Student: What surface of the target, protein deglycase, does this nanobody cover?

Target: MAAKRALVILAKGAEEIETVVPTDLLRRAGITVTVAGLTCKGPVTCSRDVVICPDCSLEDAAKQGPYDVIVLPGGNLGAQNLAEVPQLC

Starting nanobody: QVQLVESGGGLVQAGGSLRLSCAASESSFRILFFGWFRQAPGPEREFVATILRSGAFAYYRNSVKGRFTISRDNAKNTVYLQMNNMKPEDTAVYYCAAATYGGILTLGGYDYWGQGTQVTVSS

Predicted complex (target, then binder):
């Protein structure tokens, strides 16, 4: 059986609920979920100051796959960081 | 509010190349991904490729990886799909789409859609 895989892209200012809830639900469904930081694998401060540690960087996650789903959590500040060229860690 | 217009479709021989363009009427900071989907007779619309607005991340359907390249020209608000080494199974109507957030590999993750452009690959 081929395992299903999901990618969750996490940037500074993202909504915690939209990051954590999909991750939890997909993992409960037996899907392998990678949470990838937009710029690096270090801790990410989300829109309500919850700090989430991604599993790897987006660059590293892009070398993996295939992914069956890719989730883009909301958040105005997170959306701006996703739209801009990331700065180095 | 955003209108997407595809162009560049047509007839191509197997092994050939074709470049699709998708012009966006305006840019919104809320639109973060641009994607290409396709629909052949029978099956529902399927994911082909998607690109982050910044260009820092692109993702491809496995069957087109290495043959297709998605790219973006921010100055022209235009997304491209370069299709090389084309095969008869690539024959479909190709749709450009734009996403704000959600699942970006599925139809439901995209809020804005073009009307489609026909691509036909002859053997």
């Amino acid at each position: 059986m081929a395992a299903k895989r999901a990618l969750v892209i996490l940037a500074k200012g993202a909504e915690e609920i939209e990051t954590v809830v999909p991750t939890d639900l997909l993992r409960r469904a037996g899907i392998t979920v990678t949470v990838a930081g937009l710029t690096c694998k270090g801790p990410v401060t989300c829109s309500r100051d919850v700090v989430i540690c991604p599993d790897c960087s987006l660059e590293d996650a892009a070398k993996q796959g295939p992914y069956d789903v890719i989730v883009l959590p909301g958040g105005n500040l997170g959306a701006q960081n996703l739209a801009e060229v990331p700065q180095l860690c | 509010q955003v209108q997407l217009v595809e162009s560049g479709g047509g007839l191509v021989q197997a092994g050939g190349s074709l470049r699709l363009s998708c012009a966006a009427s305006e840019s919104s900071f809320r639109i973060l991904f641009f994607g290409w989907f396709r629909q052949a007779p029978g099956p529902e619309r399927e994911f082909v490729a998607t690109i982050l607005r910044s260009g820092a991340f692109a993702y491809y359907r496995n069957s087109v990886k290495g043959r297709f390249t998605i790219s973006r020209d921010n100055a022209k608000n235009t997304v491209y799909l370069q299709m090389n080494n084309m095969k008869p199974e690539d024959t479909a109507v190709y749709y450009c789409a734009a996403a704000t957030y959600g699942g970006i590999l599925t139809l439901g993750g995209y809020d804005y859609w073009g009307q489609g452009t026909q691509v036909t690959v002859s053997s």

Tutor: A largely hydrophobic patch around the target strand from V69 to L72. The binder's CDR3 pairs with that strand through backbone hydrogen bonds, while CDR1 and CDR2 contribute side chains. Numbering is sequential along each chain. All structures and binding effects here are computed, not measured.

Student: With that as the baseline, what about F29L, L52I and Y101P? F29 has no steady partner, L52 grazes target L82, and Y101 rests on target G74.

Tutor: Predicted binding is reduced. No reliable pose emerges; proline might distort CDR3, but the replacements cannot be separated.

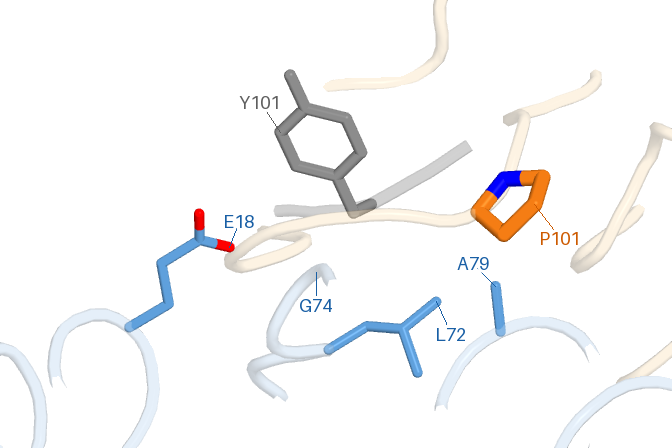
Y101P overlaid on the baseline pose near target L72 and G74, with the old side chain gray, the new orange and target residues blue. Throughout, dashed lines are the polar contacts of just the one model drawn; some don't hold up in repeat predictions, and the text doesn't count them.

Student: And Y59L with L105Y? Y59 touches target P66, Y67 and I70 and hydrogen-bonds to Y67's backbone; L105 lies along target Y67 to I70.

Tutor: A predicted loss, with the placement uncertain. Leucine lacks the hydroxyl for that bond, and tyrosine may crowd the strand.

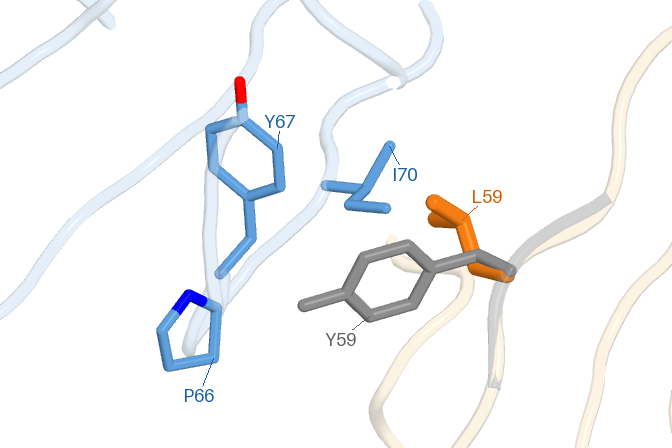
Y59L overlaid on the baseline pose beside target P66, Y67 and I70.

Student: What about F57I and Y101W? F57 sits among target L7, L58, A62 and I70, and Y101 on target G74.

Tutor: This mutant reduces predicted binding. Its contacts are unresolved, though isoleucine may fill that hydrophobic hollow less well.

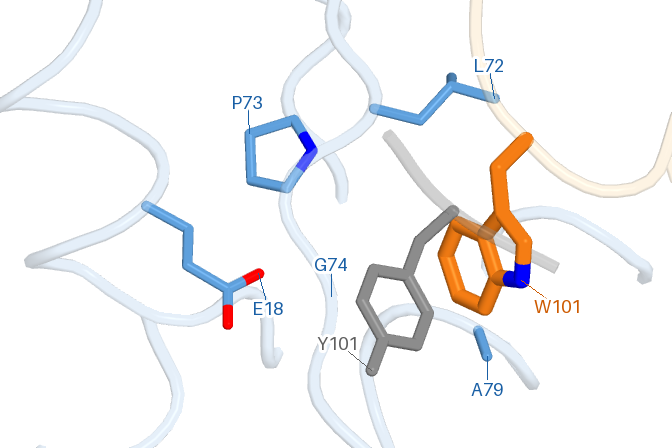
Y101W near target L72, P73 and G74.

Student: And F57L with Y101N, at those same contacts?

Tutor: Again a predicted loss, without a dependable pose. Removing both rings plausibly costs packing.

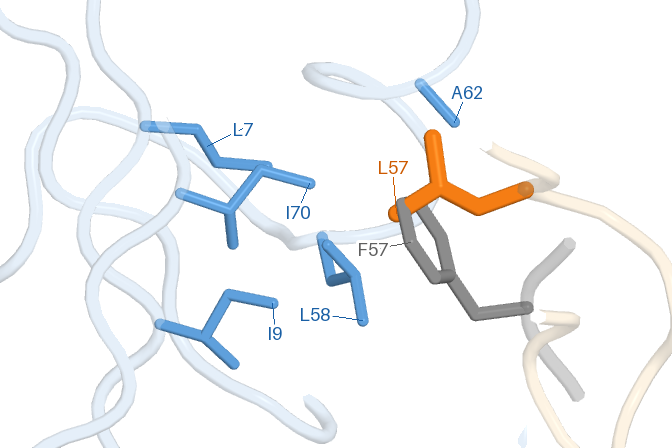
F57L among target L7, L58, A62 and I70.

Student: How about R30Q and Y59L? R30 has no lasting contact, while Y59 bonds to target Y67.

Tutor: Predicted binding is reduced. The geometry is unclear, but I suspect Y59L, since only that replacement removes an established contact.

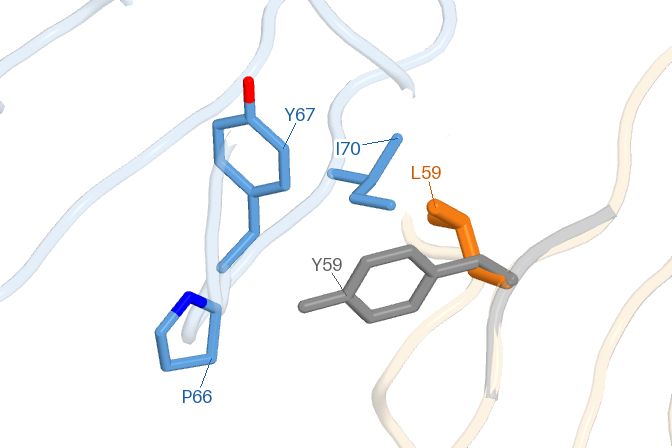
Y59L superimposed on the baseline pose near target Y67 and I70.

Student: Suppose Y59L comes with G103Y, where the glycine brushes target I70?

Tutor: The result is a predicted loss and no trustworthy pose. The missing Y59 could explain it, so this says little about G103Y itself.

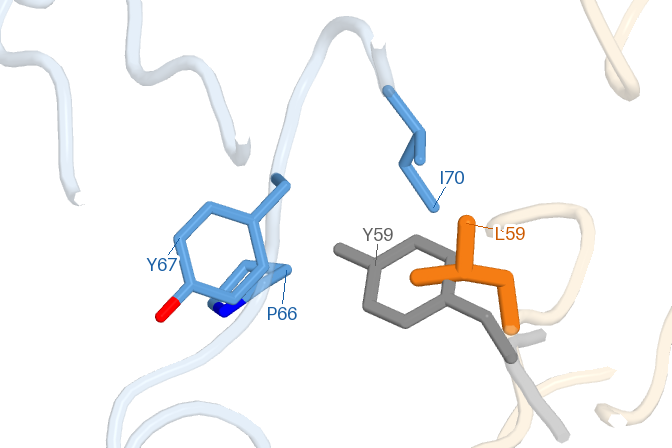
Y59L beside target P66, Y67 and I70.

Student: And Y59L with Y101R, replacing the tyrosines against target Y67 and G74?

Tutor: Another predicted loss with no settled interface. Every mutant carrying Y59L has fallen behind, suggesting that this tyrosine matters, although it never changes alone.

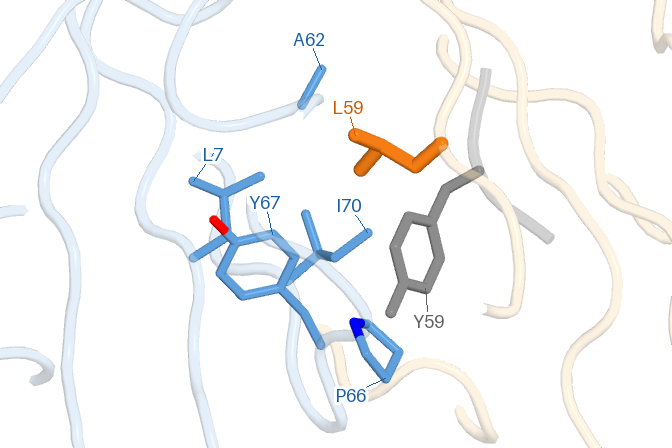
Y59L near target L7, P66, Y67 and I70.

Student: What of L52F, F57Y and I104G? L52 grazes target L82, F57 fills the hollow, and I104 meets target I70 through packing and a backbone hydrogen bond.

Tutor: Together they reduce predicted binding, and the pose is uncertain. Glycine may loosen the strand pairing, and a hydroxyl may suit the hollow poorly.

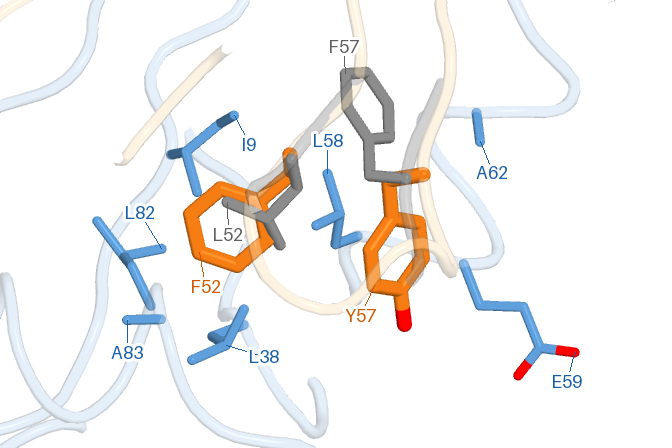
F57Y and L52F overlaid on the baseline pose near target I9, L38, L58 and L82.

Student: What about A56V, G103L and T106S? A56 skims target P86, G103 skims target I70, and T106 has no steady partner.

Tutor: A large predicted gain, and this mutant becomes the baseline. L103 now packs against target V71, V56 grazes target L38, and S106 stays free. Added hydrophobic contact from L103 seems the likeliest cause, though it is not isolated.

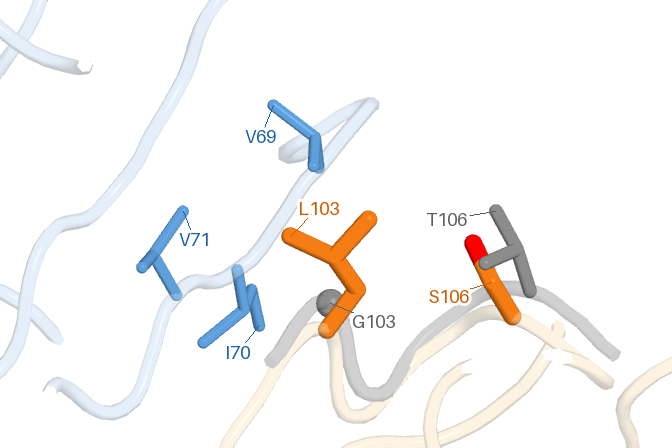
G103L and T106S by target V69, I70 and V71.

Student: From there, S27D and Y101A? S27 makes no regular contact; Y101 lies against target P73 and G74.

Tutor: Predicted binding is improved, so both carry forward. D27 remains unengaged, and A101 only brushes target L72 to G74. Elsewhere, binder F33, L52 and I104 pick up target I9, L38 and L72 respectively, while binder F57 loses I9. Perhaps the smaller residue lets the loops settle differently.

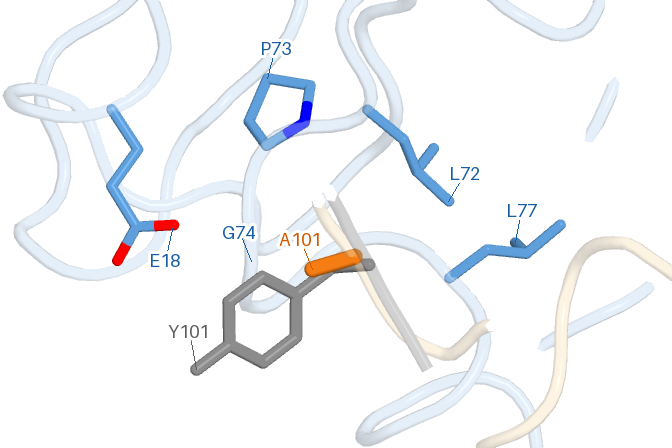
Y101A near target L72, P73 and G74.

Student: And Y59M with I104K? Y59 still bonds to target Y67, and I104 presses on target I70 and L72.

Tutor: Predicted binding is greatly reduced, leaving no credible pose. Methionine lacks the hydroxyl, and lysine would probably bring charge onto a nonpolar surface.

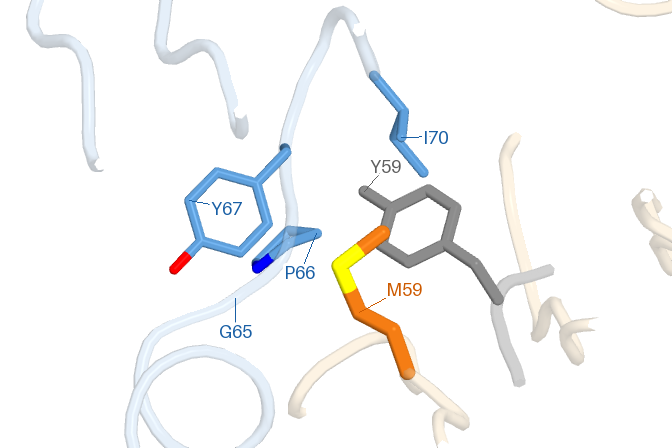
Y59M beside target P66, Y67 and I70.

Student: How do F29T and A101D fare? F29 just reaches target G78, and A101 lightly meets target L72 to G74.

Tutor: They give a large predicted loss. T29 grazes target A83, while D101 rests on target G74, close to target E18. Binder L32 shifts from target N76 to L82, and binder F33 and L52 lose their new contacts. Repulsion between the negative charges is a likely cause.

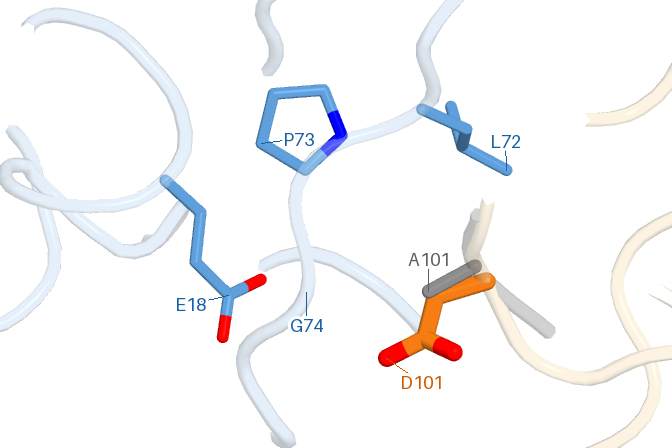
A101D near target E18 and G74.

Student: What about L32A and I104L? L32 leans on target L72 and N76, and I104 on target I70 and L72.

Tutor: That is a predicted gain, and both join the baseline. A32 merely skims target L72 and L77. L104 keeps the backbone bond and packing with target I70, but not the L72 contact. Binder L52 and F57 now reach target I9, as F33 leaves it and L52 leaves target L38. Repacking may help, but the contacts offer no clear explanation.

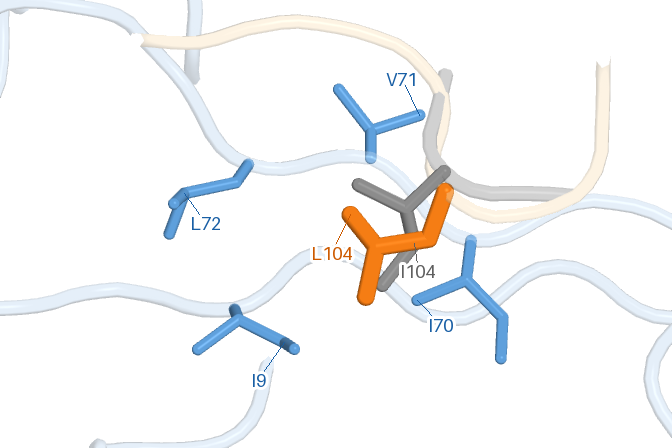
I104L near target I9, I70 and L72.

Student: And A32H with V56Y? A32 skims target L72 and L77, and V56 target L38 and L58.

Tutor: Predicted binding is essentially unchanged, so the baseline stays. H32 packs against target L77 and L82, and Y56 against target V85 and P86. Extra contact at the rim apparently adds little.

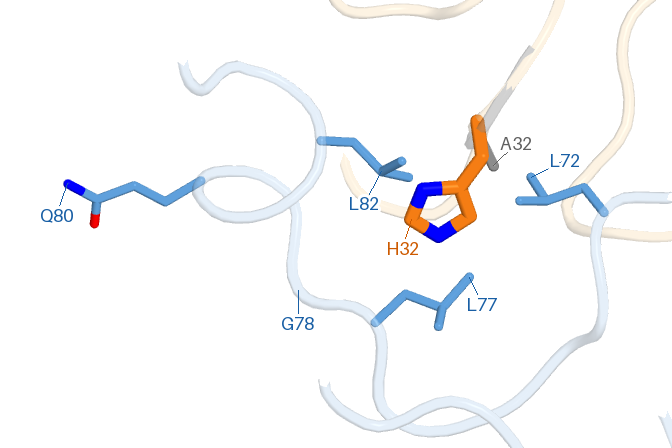
A32H near target L72, L77 and L82.

Student: What about R53K and L104M? R53 has no stable partner, while L104 pairs with target I70.

Tutor: Predicted binding is about level, and neither is kept. K53 stays free; M104 retains the backbone bond and adds target L72, while binder L52 loses target I9. Position 104 seems to accept several hydrophobic shapes.

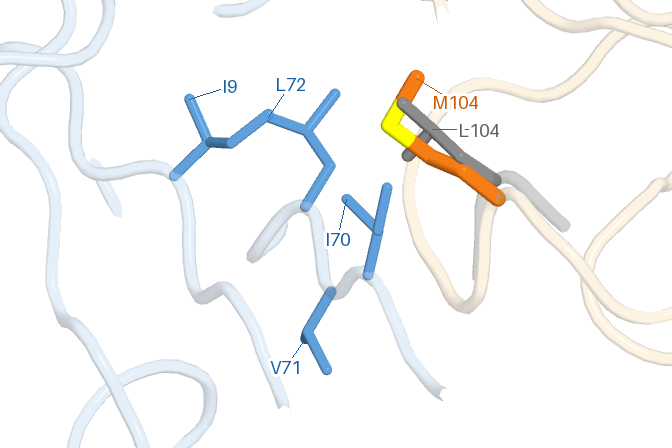
L104M near target I9, I70 and L72.

Student: And F33L, S54A and G102E? F33 packs against target L72, G102 shares a backbone hydrogen bond with it, and S54 grazes target E84.

Tutor: The predicted loss is large, with no reliable placement. Glutamate might disrupt the strand pairing, or leucine might cover less than the ring does.

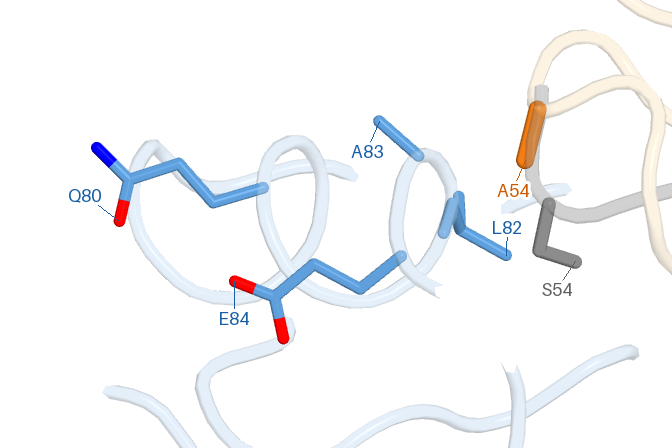
S54A near target L82, A83 and E84.

Student: Which design comes out best overall?

Tutor: The one carrying S27D, L32A, A56V, Y101A, G103L, I104L and T106S, a large predicted gain over the start with a confidently modelled interface: QVQLVESGGGLVQAGGSLRLSCAASEDSFRIAFFGWFRQAPGPEREFVATILRSGVFAYYRNSVKGRFTISRDNAKNTVYLQMNNMKPEDTAVYYCAAATAGLLLSLGGYDYWGQGTQVTVSS

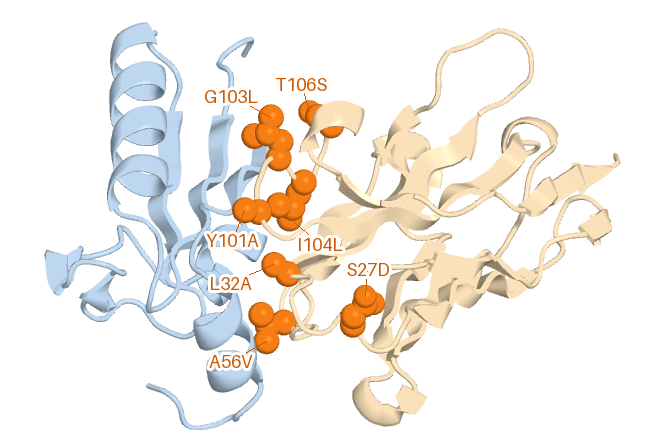
The final complex, with the target pale blue, the binder pale orange and side chains differing from the start as orange spheres.

Student: So what does this target want from a binder?

Tutor: The predictions favor strand pairing surrounded by hydrophobic packing. Binder G102 and L104 bond to the backbone of target L72 and I70, with leucine, isoleucine or methionine suiting position 104. Binder L103 and L105 cover target V69 to V71. The predictions also favor keeping F57 in the hollow, Y59 bonded to target Y67, F33 on target L72 and L52 on target I9, with alanine sufficient at binder 32 and 101. Since replacements always come in groups, the warnings are inferences: avoid losing those aromatics, placing negative charge near target E18, or putting glutamate at binder 102 and glycine or lysine at 104.